Side-chain replacements in a nanobody against GrlR

The target is GrlR, a negative regulator of type III secretion from Nitrobacteraceae, possibly a single domain of it: MLQNGLYSIAFNAGLGGSGGAGVVVLCDGVLLGGDSSLLYKGAYSQRDGKFEATVRTSRHANEIPSLFGLDEATLSFAGTIIRGDARGFGASPQVPDIRLEVHLKFRAPI

The starting binder is this nanobody: DVQLVESGGGLVQPGGSLRLSCAASESTVGDYMMAWYRQGPGEQRELVAVIFIDGNTKYADSVKGRFTISRDNAKNMVYLLMSNLRPEDTAVYYCNRGSDGPWGQGTQVTVSS

In silico complex, binder last:
Amino acid sequence: MLQNGLYSIAFNAGLGGSGGAGVVVLCDGVLLGGDSSLLYKGAYSQRDGKFEATVRTSRHANEIPSLFGLDEATLSFAGTIIRGDARGFGASPQVPDIRLEVHLKFRAPI
Amino acid sequence: DVQLVESGGGLVQPGGSLRLSCAASESTVGDYMMAWYRQGPGEQRELVAVIFIDGNTKYADSVKGRFTISRDNAKNMVYLLMSNLRPEDTAVYYCNRGSDGPWGQGTQVTVSS
Repeated sequence: MLQNGLYSIAFNAGLGGSGGAGVVVLCDGVLLGGDSSLLYKGAYSQRDGKFEATVRTSRHANEIPSLFGLDEATLSFAGTIIRGDARGFGASPQVPDIRLEVHLKFRAPI
Repeated sequence: DVQLVESGGGLVQPGGSLRLSCAASESTVGDYMMAWYRQGPGEQRELVAVIFIDGNTKYADSVKGRFTISRDNAKNMVYLLMSNLRPEDTAVYYCNRGSDGPWGQGTQVTVSS
């Protein structure tokens, strides 16, 4: 089960090794976080060892390339909870040919 | 895989209401999050509403208080009830399983005086 807290995230945009890292806080269905170029704001839910999320990204740093090259994007994620961590896959209607692999690792409680 | 077919769009005056429907070919509506997206003229496709597998819902800020997503697992249907429609709600509306899988043709909603 995903407890309320701080998570590190690692993500990979498929073949070729494109990826990145960021942080998120999960709290009672709310997801907030970011990486070096993007802010994340969204929602998540969990049931029966699965998690789902929708996340809106927006750019906060113009000098740093974003994963999709977009100023804003909406992503949907689904995956499996493993001993308080999670891994899964996400996609965006703005870049339908890209599948994002994501790993969440619990770091600290709130 | 599942096929999703949108319907219920049309031309409506500002302040009006419409209910969009999304018919699923298989029992998938209760097993995954389901979402409505829209794409206006010259705009990117944006998330409008989502219903998660636990039944919780979330909405884009632009539609909060005006739109309601719901589902009927027995009928394999997802709905979007749109109230107090505005010209900026004009778009093609799509349902999808969290943007996973193929997109359908969508259903056109036009809000014009």

The site is mostly β-strand, covering target residues 43–47, 50–54, 74–78 and 89–91, with loop residues P93, Q94 and R99 alongside. The nanobody starts with CDR2 against the first two stretches, its M33 against target E52 and S76, and its framework reaching target T54, T74, S76, P93 and Q94. Both chains are numbered sequentially, without an antibody scheme.

Every structure here, and every gain, loss or tie, is computed rather than measured. Each round is compared with the baseline, the best design so far.

Round 1 makes D54S in CDR2, where the aspartate hydrogen-bonds to target S45. Predicted affinity falls, and the starting design remains the baseline. The variant cannot be placed reliably, but serine may be too short to keep that bond.

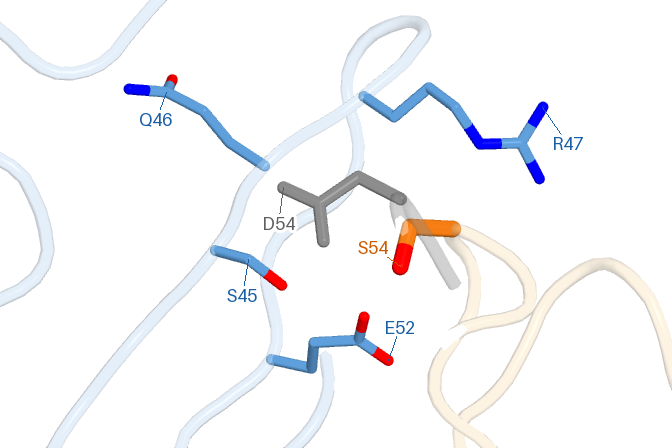
D54S beside target S45, Q46, R47 and E52, with the old side chain gray, the new one orange and target residues blue. In every panel, a dashed line is a polar contact in that particular model; the text follows the consensus of the predictions, so the two can differ.

Round 2 pairs F52Y/I53F in CDR2. Binder F52 lies against target A43, S45, E52 and A53, while I53 touches target R47 and E52 and forms backbone hydrogen bonds with both. The pair is expected to give a stronger binder and becomes the baseline. Y52 adds hydrogen bonds to target A43 and T54. F53 keeps the backbone bonds and extends to target S45, Q46, K50 and F51. Either addition could explain the gain.

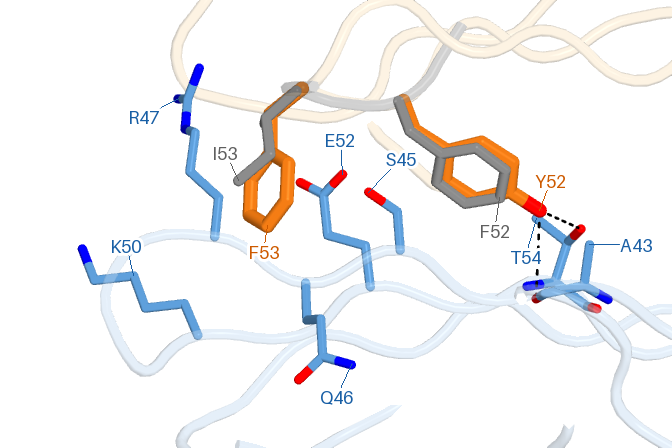
F52Y/I53F with target A43, S45, Q46, R47, K50, E52 and T54.

Round 3 tries F53P, at the ring that now spans target S45 to R47 and K50 to E52. The variant scores far below the baseline and is dropped. Its placement is uncertain. Proline lacks both the broad ring and a backbone NH, so it probably sacrifices packing and hydrogen bonding together.

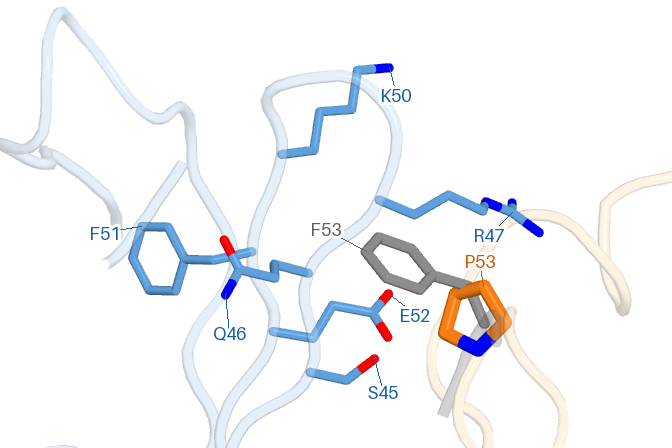
F53P laid onto the baseline pose, with target S45, Q46, R47, K50, F51 and E52.

Round 4 combines Y32K/G98K. Binder Y32 in CDR1 only grazes target E52, as G98 in CDR3 does target S76. Predicted affinity falls sharply, and neither is kept. No dependable complex emerges. A lysine may not fit where glycine approaches the strand, though the loss of the tyrosine could matter as much.

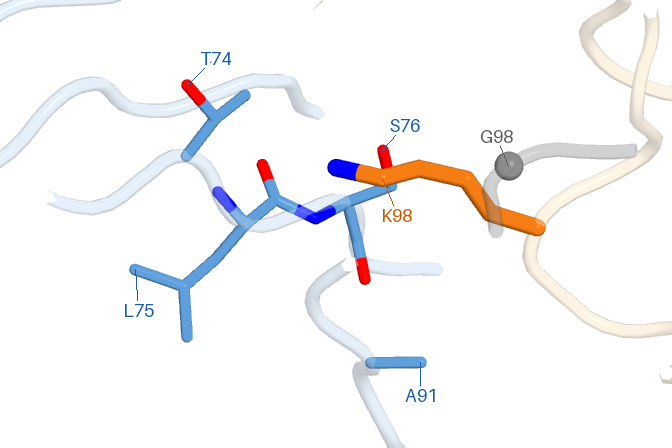
G98K laid onto the baseline pose, with target T74, L75, S76 and A91.

Round 5 makes D31N/K58E. Binder D31 in CDR1 brushes target R47 and E52, and K58 in CDR2 rests on target A43. This is expected to be a weaker binder, so the baseline stands. The nanobody is modelled in a different pose, with N31 loosely near target R87, E101 and H103, and E58 against target L15. Either charge change might disfavor the original arrangement.

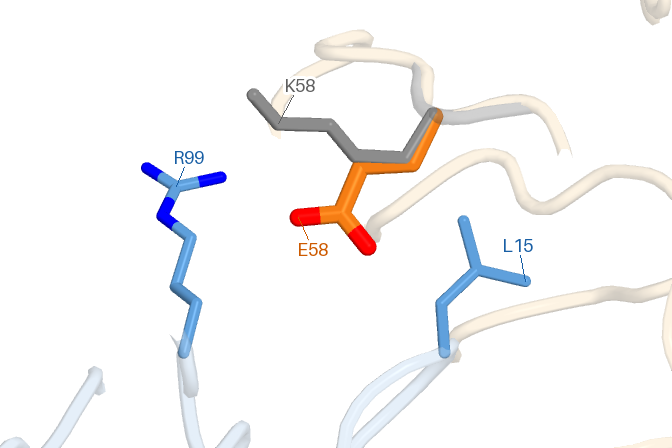
K58E with target L15 and R99, the earlier binder laid onto the new pose.

Round 6 tests Y52F, at the tyrosine that hydrogen-bonds to target A43 and T54. Predicted affinity rises, and this becomes the baseline. The phenylalanine contacts target A43, Y44, S45, E52, A53 and T54. The hydroxyl's bonds may not repay the cost of removing it from water. Since I53F is now the only difference from the start, it earns the credit for the gain so far.

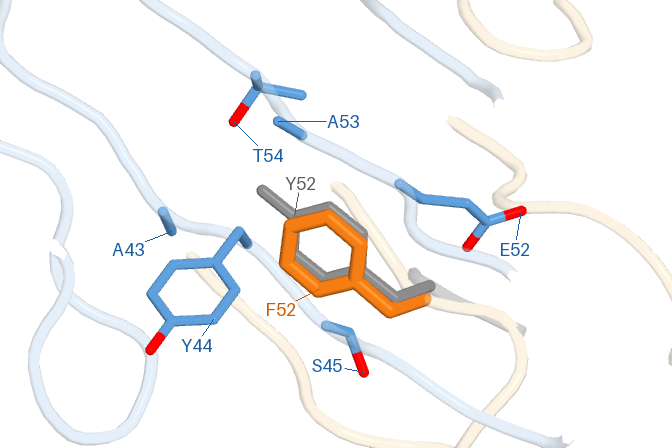
Y52F with target A43, Y44, S45, E52, A53 and T54.

Round 7 makes F52W, enlarging the ring that lies across target A43 to S45 and E52 to T54. The result scores far below the baseline and is discarded. It has no trustworthy pose, and the likely reason is that an indole is too bulky for a space that suits phenylalanine.

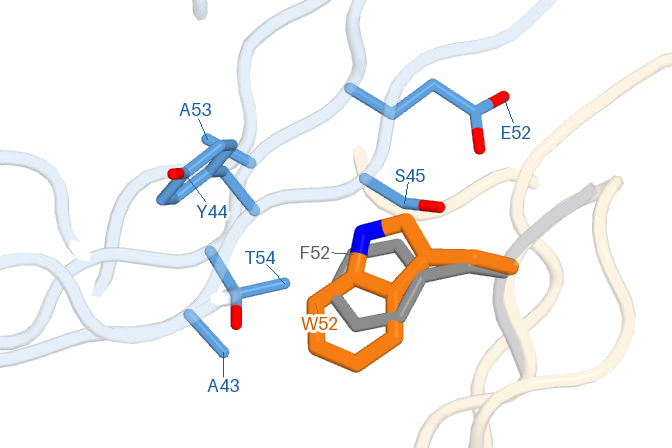
F52W laid onto the baseline pose, with target A43, Y44, S45, E52, A53 and T54.

Round 8 tries V50I in CDR2, where valine touches target T54. Predicted affinity falls, so valine stays. Isoleucine touches the same residue, and the contacts do not explain the loss.

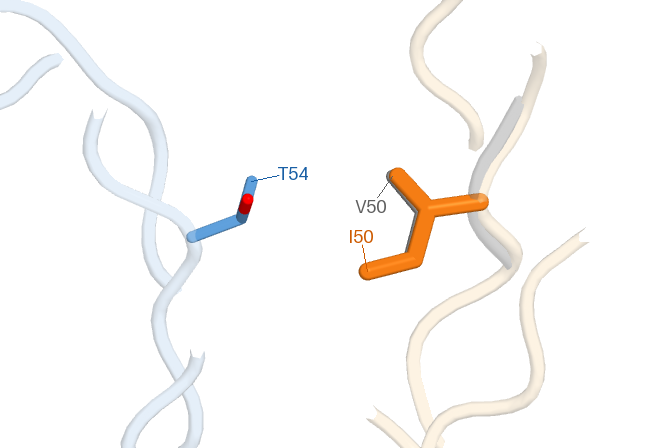
V50I beside target T54.

Round 9 makes S99P in CDR3, where serine makes only slight contact with target S76 and A91. The variant is expected to be a much stronger binder and takes over as the baseline. Proline sits against target S76, F77, A78 and F89. Salt bridges also appear from binder D31 to target R47 and from binder D100 to target R99. The ring probably covers this largely nonpolar patch while holding the loop in a useful shape.

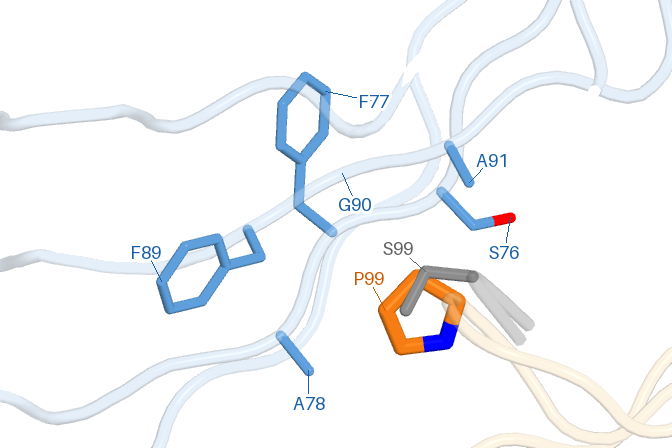
S99P with target S76, F77, A78, F89, G90 and A91.

Round 10 tests M33N in CDR1. The methionine lies against target E52 and S76, with a backbone hydrogen bond to E52. Predicted affinity drops steeply, and methionine is retained. The variant's position is unresolved, but a short polar amide seems a poor substitute for a long nonpolar chain bridging two strands.

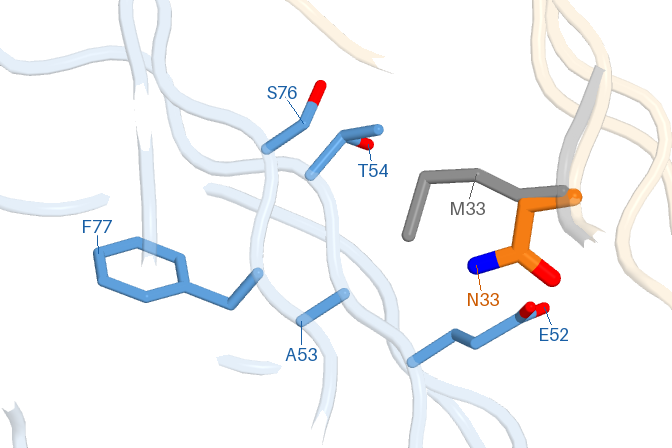
M33N laid onto the baseline pose, with target E52, A53, T54, S76 and F77.

Round 11 joins G30R/N56D. The backbone of binder G30 in CDR1 hydrogen-bonds to target R47, and N56 in CDR2 skims target S45. The pair scores far below the baseline and is set aside. No reliable pose is found. The new arginine might repel target R47, but its effect cannot be separated from that of the new aspartate.

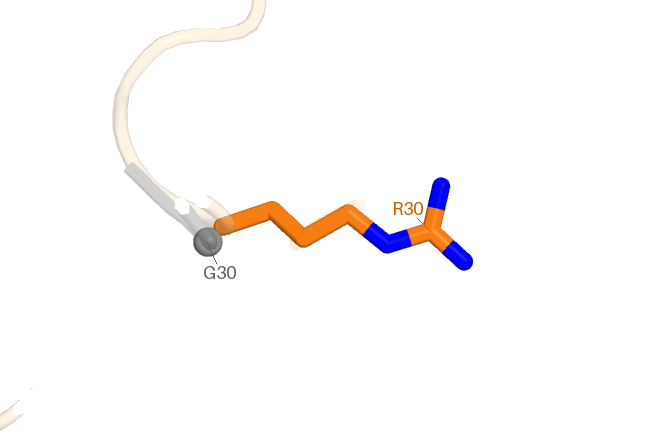
G30R laid onto the baseline pose, with no target residue close enough to draw.

Round 12 makes P99E, at the proline covering target S76, F77, A78 and F89. A much weaker binder is expected, and proline stays. Glutamate keeps only the contact with target A78. A flexible, charged side chain probably suits neither this patch nor the shape of the loop.

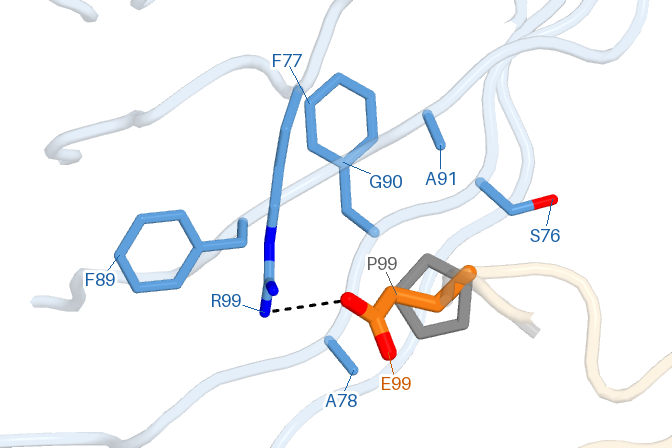
P99E with target S76, F77, A78, F89, G90, A91 and R99.

Round 13 tries K58R, where lysine rests on target A43. Predicted affinity is about the same, and the baseline is unchanged. Arginine keeps that contact and the positive charge, so the two appear interchangeable.

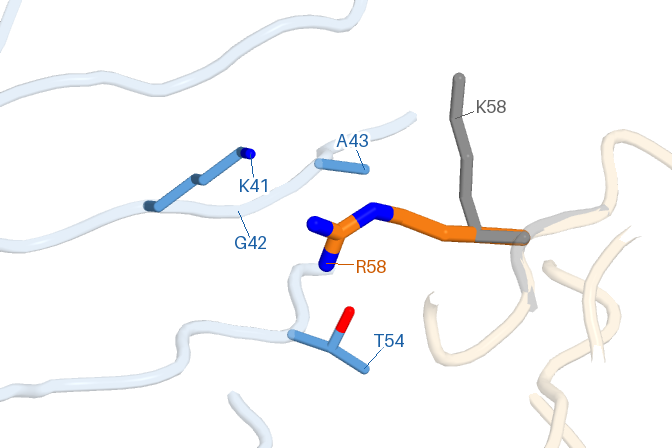
K58R with target K41, G42, A43 and T54.

Round 14 combines N56Q/P99Y. Binder N56 lightly touches target S45, and P99 covers target S76 to A78 and F89. The variant scores below the baseline and is not kept. Q56 has no consistent partner. Y99 touches target S76, A78 and G90 but misses F77 and F89, and binder D100 loses its salt bridge to target R99. A rearranged CDR3 is a plausible cause, though N56Q may contribute.

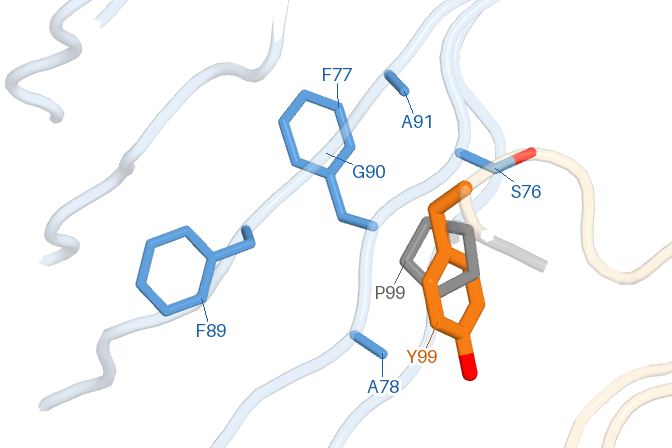
P99Y with target S76, F77, A78, F89, G90 and A91.

Round 15 makes N56M, again at the asparagine skimming target S45. It scores level with the baseline, which stays. Methionine makes fuller contact with target S45, but packing at this edge apparently adds little.

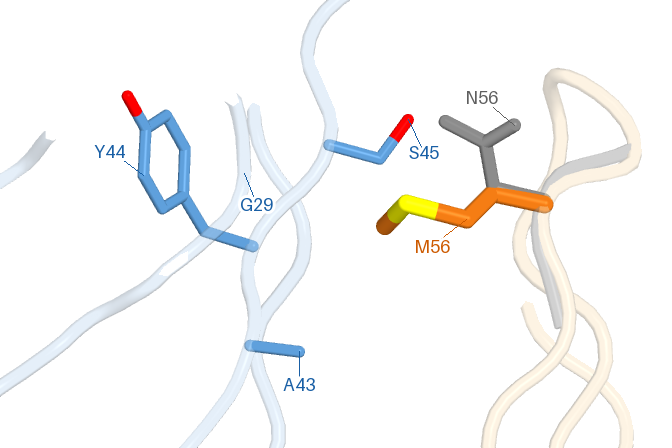
N56M with target G29, A43, Y44 and S45.

Round 16 tests V50L, at the valine touching target T54. Predicted affinity hardly moves, and valine is retained. Leucine keeps the contact, while binder L47 and F52 lose theirs with target T54 and binder F52 gains one with target Y44. These shifts may cancel. Together with V50I, this suggests that extra bulk here brings no benefit.

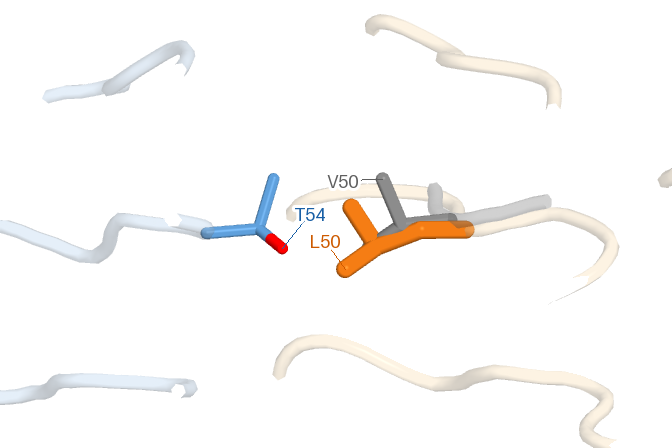
V50L beside target T54.

Round 17 makes G30S, where the glycine backbone bonds to target R47. The variant is expected to bind about as well, and the baseline holds. Serine preserves the backbone bond, though binder D31 loses its salt bridge to target R47. That bridge may therefore contribute little.

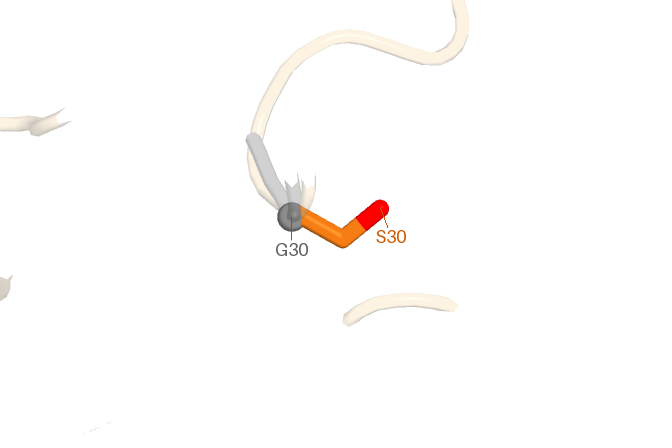
G30S, with no target residue close enough to draw.

Round 18 pairs F53I/P99L. Binder F53 spans target S45 to R47 and K50 to E52, and P99 lies on target S76 to A78 and F89. Predicted affinity falls a long way, and both are rejected. I53 keeps its backbone bonds but touches only target R47 and E52. L99 reaches target S76 to A78, G90 and A91 but not F89, and the binder D31 salt bridge disappears. Undoing the earlier I53F gain probably accounts for some of the loss, leaving leucine's share unknown.

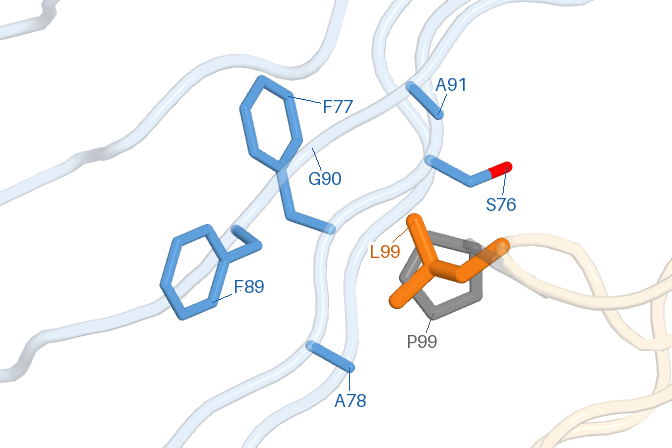
P99L with target S76, F77, A78, F89, G90 and A91.

The best design is the round 9 baseline, carrying I53F/S99P. It is expected to be a much stronger binder than the start, and its interface is modelled with confidence. Its sequence is: DVQLVESGGGLVQPGGSLRLSCAASESTVGDYMMAWYRQGPGEQRELVAVIFFDGNTKYADSVKGRFTISRDNAKNMVYLLMSNLRPEDTAVYYCNRGPDGPWGQGTQVTVSS

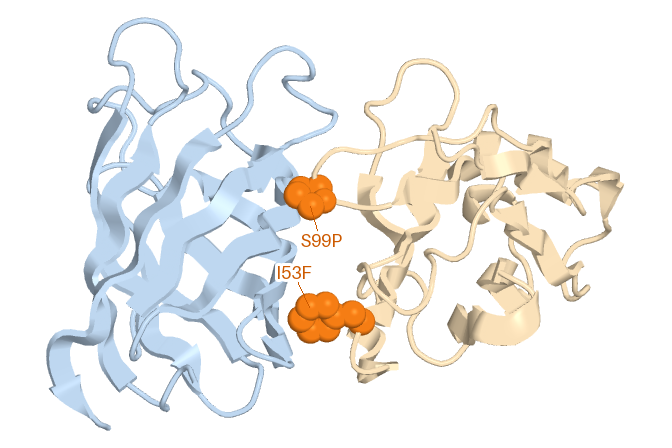
The final complex, with the target pale blue, the binder pale orange and side chains that differ from the start as orange spheres.

For this target, the predictions favor well-fitted nonpolar side chains laid across the strands. Binder position 53 does best with phenylalanine, reaching from target S45 to E52 while its backbone bonds to target R47 and E52. Binder position 52 prefers phenylalanine to tyrosine, and position 99 favors proline against target S76, F77, A78 and F89. Binder M33 and D54 are worth keeping for their contacts with target E52, S76 and S45. The framework contacts around target P93 and Q94 persist but are untested. Binder G30S, V50L, N56M and K58R are each tolerated without predicted gain.

The predictions argue against tryptophan at binder position 52, proline at 53, asparagine at 33 and glutamate at 99, and less strongly against serine at 54 and isoleucine at 50. The charge-changing pairs Y32K/G98K, D31N/K58E and G30R/N56D are also disfavored, although no single replacement within them can be blamed.